The starting design was a 119-residue nanobody (VHH) modelled against a STAS domain-containing protein from an unclassified Synechococcus. All structures and binding effects described here were computed rather than measured.

Target sequence: MSSVHVLSPTGILNGESGEALEEQIRTALESTTSPLLVDCSALTFMDSSGFGHLVVALKLARQQQRDLFLCGLSAQLLMVLQLTGTDKVFRMFESRQDCEDSLAATS

Starting nanobody: QVKLEESGGGLVQAGRSLRLSCAASEHLLNFDHMGWFRQAPGKERESVAVISRDGGSTSYADSVKGRFTISRDNAKKTLYLQMNSLKPEDTAVYYCAALSLSSGMKISWGQGTQVTVSS

Here is the predicted structure of the unmutated complex.
């Protein structure tokens, strides 16, 4: 059974697609009480504008006391998160399945 | 082209200290963030310490917190890692990294310096 709302961006996360992802997250926060998961496994690149939108979405979720998780990060993207310190703020999983397994164990 | 060159590694007994240096080919304020990573044999590269452009924000891996200190000297274009109370578990190749968030979120890496901590 799924206890998480999954968003699966693909390709390049830039200003335009990042804005779209942020809006999808805003809508999900209003329409469900489930934790949100951004599955990054199909992303091959993220520029600074796309990254900014993802950070804004995290702040929105945190302000509402809601969980927003990440999974499927490439090594390069993970290192960007680490260098910016944002890995200390996001909870991350290796895969969507790992996230779902973790949430099932605590429910 | 950004060049980063690490130095200061070596073989050291547990409990001792080392200071790593990372010389940059350009001014450190050209980067949004800088940091030190390490990679032990058979393990993935991991973050050790990171510092923001203005030096006002630092973050450390839990395993090194209280023992390692990241710092920088803008006049010398150099990033430092002071490593105190070294443990065998700190044995790794240490890499300097610099991130520019403008165009492409590019990470520049040094070639690495070996730190070996004997018991």
């Amino acid at each position: 059974m799924s206890s998480v709302h999954v968003l699966s961006p693909t390709g390049i996360l830039n200003g335009e697609s990042g804005e779209a992802l942020e809006e999808q997250i805003r809508t999900a926060l209003e329409s469900t009480t489930s934790p949100l998961l951004v599955d990054c496994s199909a992303l091959t690149f993220m520029d600074s504008s796309g990254f900014g939108h993802l950070v804004v979405a995290l702040k929105l979720a945190r302000q509402q006391q809601r969980d927003l998780f990440l999974c499927g990060l490439s090594a390069q993207l993970l290192m960007v998160l680490q260098l910016t310190g944002t890995d200390k703020v996001f909870r991350m999983f290796e895969s969507r399945q790992d996230c779902e397994d973790s949430l099932a164990a605590t429910s | 082209q950004v060049k980063l060159e690490e130095s200061g590694g070596g073989l050291v007994q547990a409990g001792r200290s080392l200071r790593l240096s990372c010389a940059a080919s350009e001014h450190l304020l050209n980067f949004d963030h800088m940091g030190w990573f390490r990679q032990a044999p058979g393990k993935e590269r991991e973050s050790v310490a990171v510092i923001s452009r203005d030096g006002g924000s630092t973050s450390y891996a839990d395993s090194v917190k209280g023992r390692f200190t990241i710092s920088r000297d803008n006049a010398k274009k150099t990033l430092y890692l002071q490593m105190n109370s070294l443990k065998p578990e700190d044995t790794a190749v240490y890499y300097c990294a610099a991130l520019s968030l403008s165009s492409g979120m590019k990470i520049s890496w040094g070639q690495g310096t070996q730190v070996t901590v004997s018991s």

Residues are numbered sequentially along each chain, not by an antibody scheme. The nanobody sat on a largely helical surface, where its H33 (CDR1), F37 (framework), V50 (CDR2) and A97, L99 and I107 (CDR3) surrounded the target's L83. Its framework residues R45, S47 and W109 met target M79 or Q82, while M105 in CDR3 reached target M46, D47, S48, F51 and V80. Hydrogen bonds involving backbone atoms joined nanobody H33, Y60 and L101 to target L83, K88 and S48, respectively.

Every mutation was made in the nanobody, and each mutant was compared with the working design, the best found up to that point.

## Mutant 1: H33Y

H33Y ranked worse than the starting design. The histidine had lain against target L83 and T84 and hydrogen-bonded to the L83 backbone. Tyrosine kept only the T84 contact, and nanobody L99 also lost touch with target V80. The larger ring probably could not place its polar group where the bond required it.

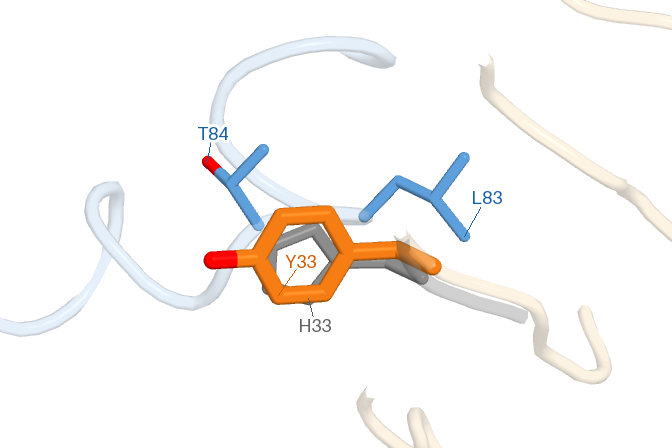
H33Y beside target L83 and T84, with the old side chain in gray, the new one in orange and target residues in blue. Here and below, any dashes link polar atoms that lie close in one sampled model; the description keeps to bonds found in a majority of the models.

## Mutant 2: H33Y and I107L

Pairing H33Y with I107L had a negative predicted effect. I107 had rested on target M79, V80 and L83, a hydrophobic patch suited to an aliphatic side chain. The mutant could not be placed reliably on the target, so its new contacts were unknown.

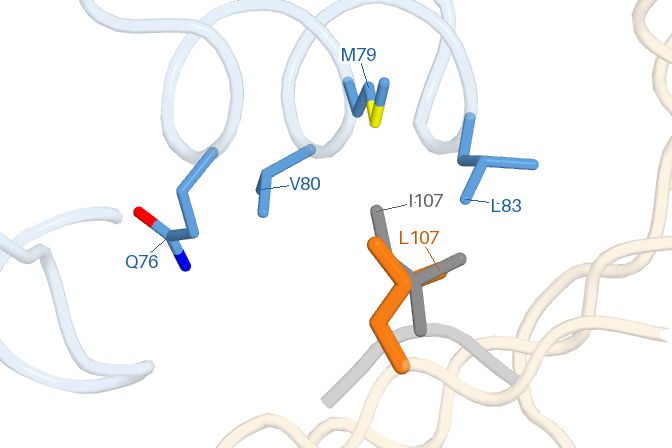
I107L with target Q76, M79, V80 and L83.

## Mutant 3: H33E, G104D and I107L

Together, H33E, G104D and I107L ranked far worse. G104 had only grazed target F45, whereas H33 and I107 had both helped enclose target L83. No dependable binding geometry emerged. A charged glutamate beside that leucine may have been costly, but the three effects could not be separated.

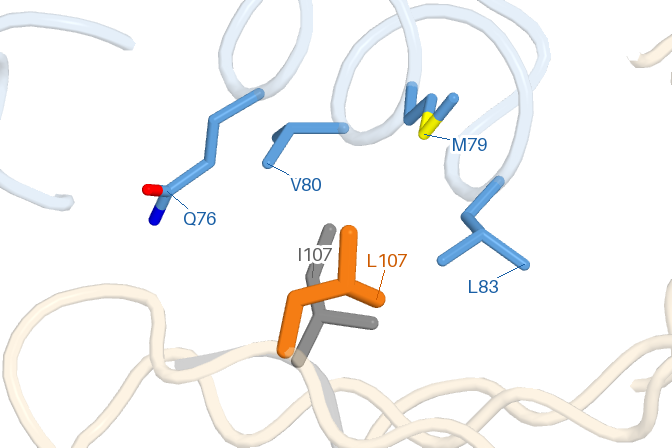
The I107L site, facing target Q76, M79, V80 and L83.

## Mutant 4: S59H, A97P and G104S

The predicted effect of S59H, A97P and G104S was strongly negative. S59 and G104 had been peripheral, brushing target K88 and F45, while A97 had contacted target L83. Proline may have distorted the backbone at the base of CDR3, although the modelled complex was too uncertain to show this.

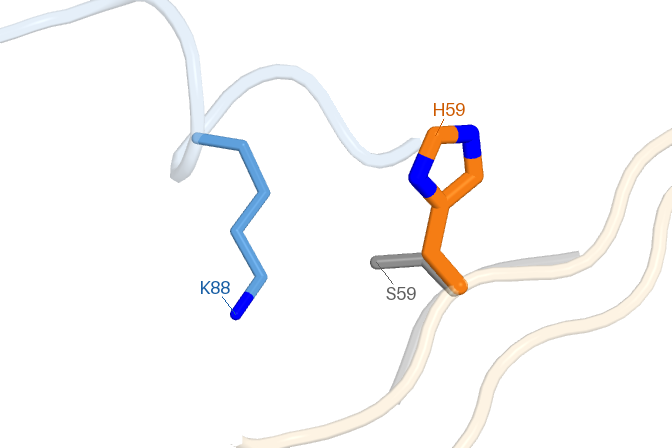
S59H near target K88, with the mutant superimposed on the earlier design's pose.

## Mutant 5: S59T and L99F

With S59T and L99F, the nanobody ranked much worse. L99 had fitted against target V80 and L83, and S59 had scarcely reached target K88. Phenylalanine is also hydrophobic, but its rigid ring may have crowded the site. Without a reliable placement, neither mutation could be singled out.

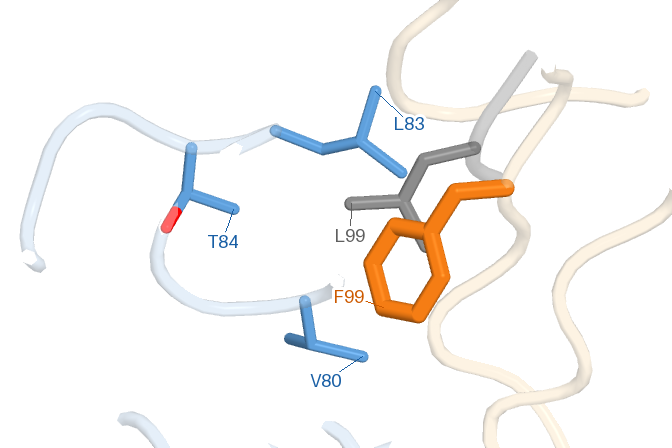
L99F alongside target V80, L83 and T84.

## Mutant 6: H33V

H33V alone had a large negative predicted effect. The model did not settle on a binding orientation, but a valine side chain cannot reproduce histidine's hydrogen bond to the target L83 backbone. As with tyrosine, the result suggested that this position needed a well-placed polar group as well as packing.

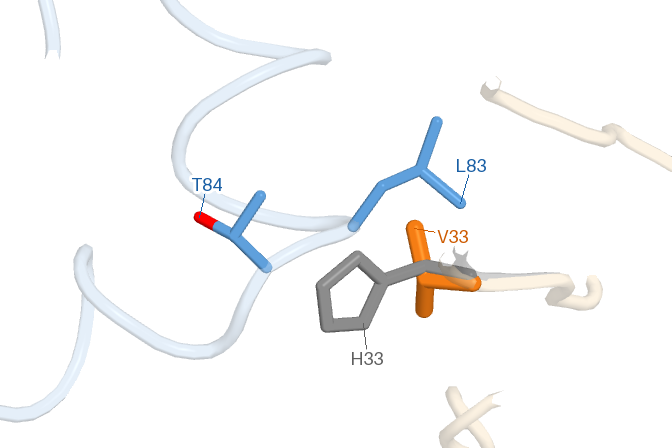
H33V overlaid on the earlier design's pose, next to target L83 and T84.

## Mutant 7: L101F, G104D and I107R

The combination of L101F, G104D and I107R ranked far worse. It altered the residue bonded through backbone to target S48, the glycine near target F45 and the isoleucine covering target M79, V80 and L83. Burying arginine's charge on that nonpolar patch was a plausible liability, though no trustworthy complex was obtained.

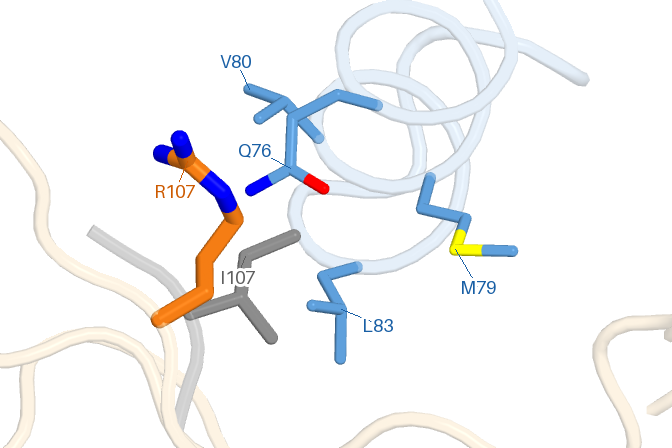
I107R with target Q76, M79, V80 and L83, shown in the earlier design's pose.

## Mutant 8: H33Y and G35R

For H33Y with G35R, the predicted effect was strongly negative. G35 had lain just within reach of target L83, and the mutant's contacts were unresolved. Since the setback exceeded that of H33Y alone, the long, charged arginine probably added a penalty where there had been no side chain.

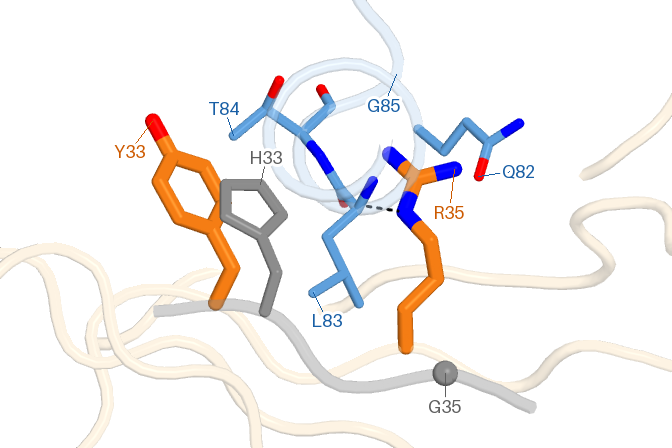
G35R and H33Y opposite target Q82, L83, T84 and G85.

## Mutant 9: L99I, M105E and I107L

Introducing L99I, M105E and I107L left the nanobody ranked much worse. All three original residues had contacted target V80, and M105 had also covered target F51 and M46 to S48. Adding a charge while reshaping two aliphatic side chains may have spoiled this packing, but the new arrangement remained uncertain.

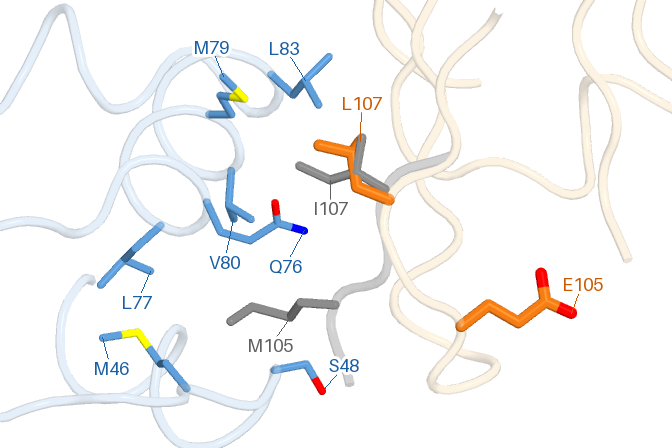
M105E and I107L laid onto the earlier design's pose, with target residues including M46, S48, M79, V80 and L83.

## Mutant 10: N30S, H33K and I107L

N30S, H33K and I107L had a negative predicted effect. N30 had made no persistent target contact, so the two changes beside target L83 were the likelier causes. Flexible lysine may have been a poor substitute for the histidine ring, although no convincing binding mode was available to check.

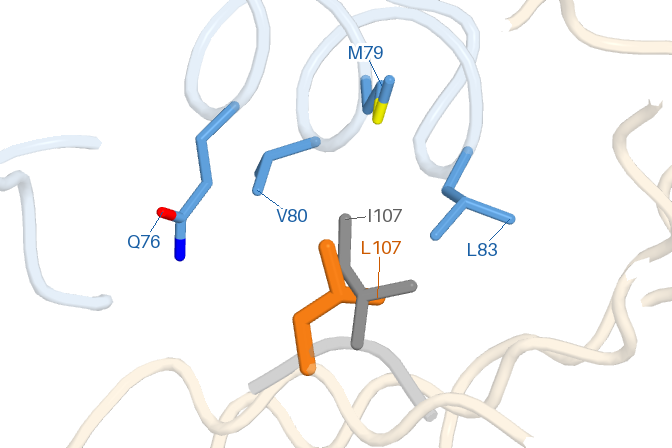
I107L near target Q76, M79, V80 and L83.

## Mutant 11: L101M and I107L

The L101M and I107L mutant ranked worse, leaving the starting sequence as the working design. Position 101 exchanged its backbone hydrogen bond to target S48 for packing against target F51. L107 only skimmed target Q76, M79, V80 and L83, so the new contact apparently did not offset the losses.

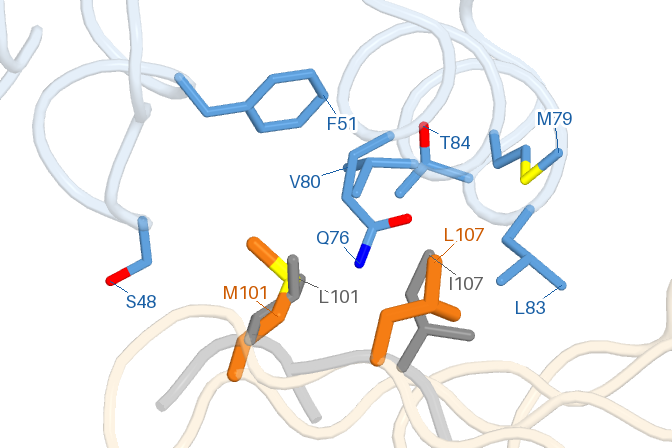
I107L and L101M among target residues including S48, F51, M79, V80 and L83.

## Mutant 12: S59N, G104N and K106R

The S59N, G104N and K106R mutant ranked better and became the working design. N104 lay against target D47, whereas glycine had merely brushed target F45. N59 made glancing contact with target G85 and K88, and R106, like the lysine, had no stable partner. The added contact at the rim may have helped, but no mutation was tested alone.

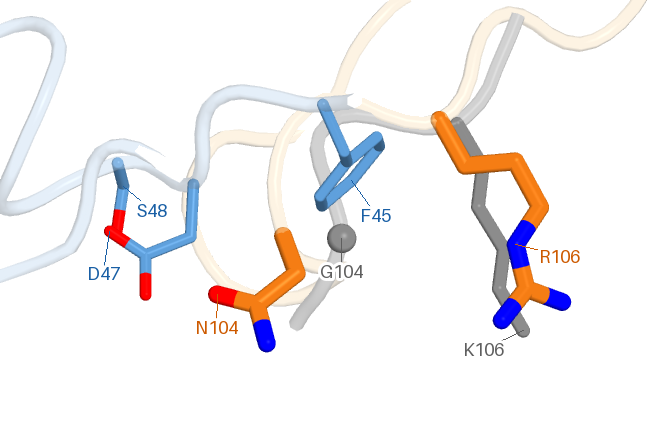
G104N and K106R with target F45, D47 and S48.

## Mutant 13: V50T and M105W

V50T with M105W had a positive predicted effect, and both were carried forward. Threonine, similar in shape to valine, preserved the contact with target L83. In the preceding working design, M105 had contacted target D47, S48 and F51; tryptophan retained these and added V80 and T84. Its broad ring plausibly bridged the two target segments more fully, though T50 may also have contributed.

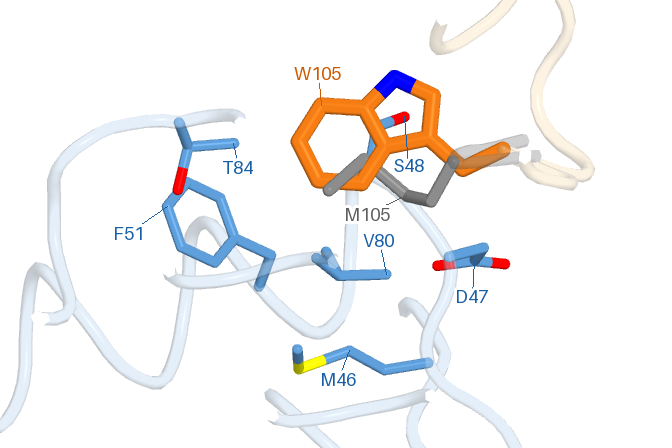
M105W amid target M46, D47, S48, F51, V80 and T84.

## Mutant 14: A97N

A97N ranked far worse than the updated working design. Alanine's methyl group had met target L83, and with asparagine the complex was no longer well defined. A larger, polar side chain probably found neither room nor hydrogen-bond partners beside that leucine.

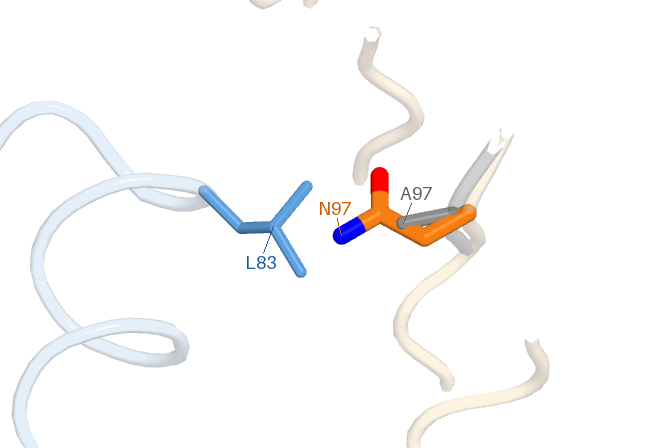
A97N beside target L83, superimposed on the earlier design's pose.

## Mutant 15: I107L

On its own, I107L had a strongly negative predicted effect. Close packing against target M79, V80 and L83 dwindled to marginal contact. Nanobody W105 lost target T84 and gained target F45, which nanobody R106 had contacted in the working design but now released; nanobody R45 gained target M79. Because leucine and isoleucine differ only in branching, shape appeared to matter here beyond hydrophobicity.

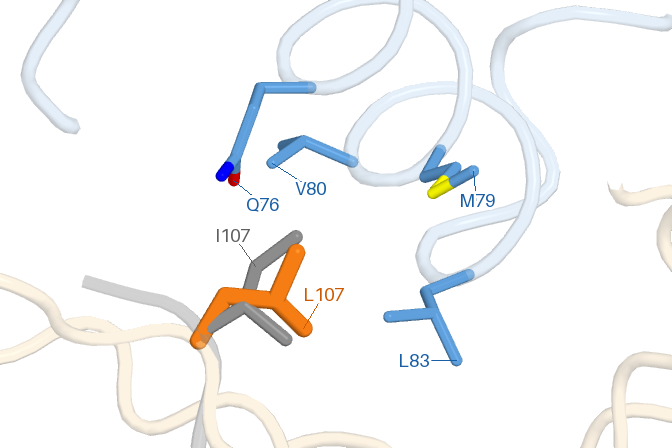
I107L opposite target Q76, M79, V80 and L83.

## Mutant 16: L99V

L99V ranked much worse. The shorter side chain still reached target L83, but not V80. Nanobody H33 also lost its hydrogen bond to the target L83 backbone, and nanobody W105 lost target D47, although nanobody R45 gained target M79. Leucine's length thus seemed to support the neighbouring interactions too.

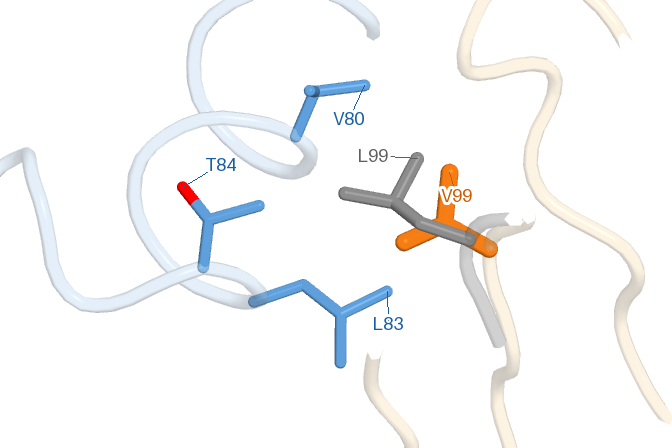
L99V with target V80, L83 and T84.

## Mutant 17: H33Y, T50G and N59D

A large negative predicted effect followed from H33Y, T50G and N59D. H33 and T50 had both flanked target L83, and N59 by now rested on target K88. Aspartate might have complemented that lysine, but any benefit was presumably outweighed by disruption around L83. The mutant's placement was too uncertain to confirm this.

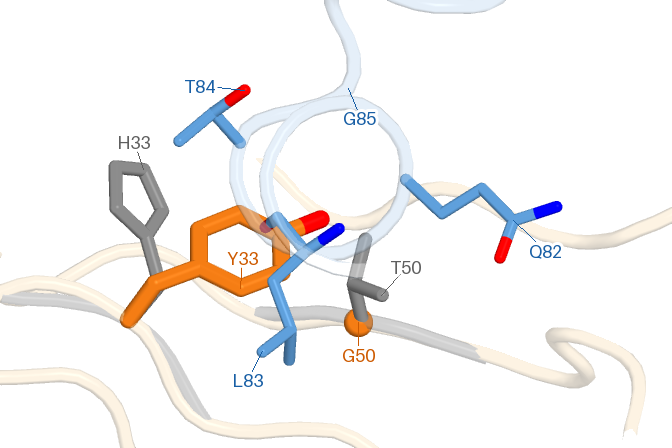
H33Y and T50G in the earlier design's pose, with target Q82, L83, T84 and G85.

## Mutant 18: L101Q

L101Q ranked better and was retained. In the working design, L101 no longer had a consistent target contact, whereas glutamine formed a hydrogen bond to target S48. An amide probably suited this small polar residue better than a hydrocarbon side chain did.

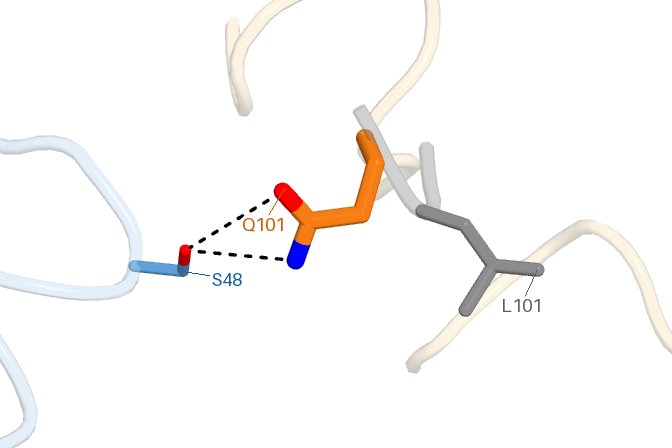
L101Q next to target S48.

## The resulting design and its interface

The best design overall was mutant 18, which carried V50T, S59N, L101Q, G104N, M105W and K106R. It ranked far better than the starting nanobody, and its interface was predicted with confidence.

Final nanobody: QVKLEESGGGLVQAGRSLRLSCAASEHLLNFDHMGWFRQAPGKERESVATISRDGGSTNYADSVKGRFTISRDNAKKTLYLQMNSLKPEDTAVYYCAALSQSSNWRISWGQGTQVTVSS

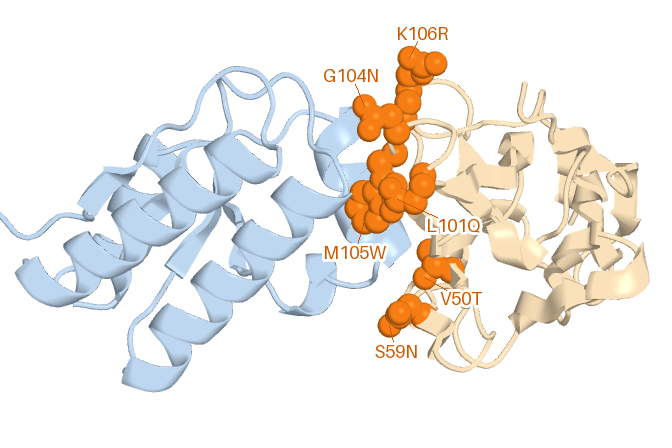
The whole final complex, with the target in pale blue, the nanobody in pale orange and side chains that differ from the start as orange spheres.

The predictions favored a closely fitted enclosure for target L83 and its neighbours M79 and V80. On the nanobody, this meant histidine at 33 to bond to the target backbone, a small alanine at 97, leucine's reach at 99 and isoleucine's branching at 107. The aromatic framework residues F37 and W109 completed this surface but were never varied.

Around that core, the predictions favored a hydrogen-bonding glutamine at 101, facing target S48, and a broad tryptophan at 105, spanning target F51, V80 and T84. Support for W105 was shared with T50, just as N59, N104 and R106 were supported only as a group. In the final model, N59 contacted target K88 and R106 contacted target F45, while N104 was no longer among the main contacts.

The clearest changes to avoid were tyrosine or valine at 33, asparagine at 97, and even the conservative L99V and I107L. Mutants that put a charge at 33, 35, 105 or 107 also ranked worse, though always alongside other mutations. Overall, predicted binding improved when the shape around target L83 was preserved and contacts were added at its margins.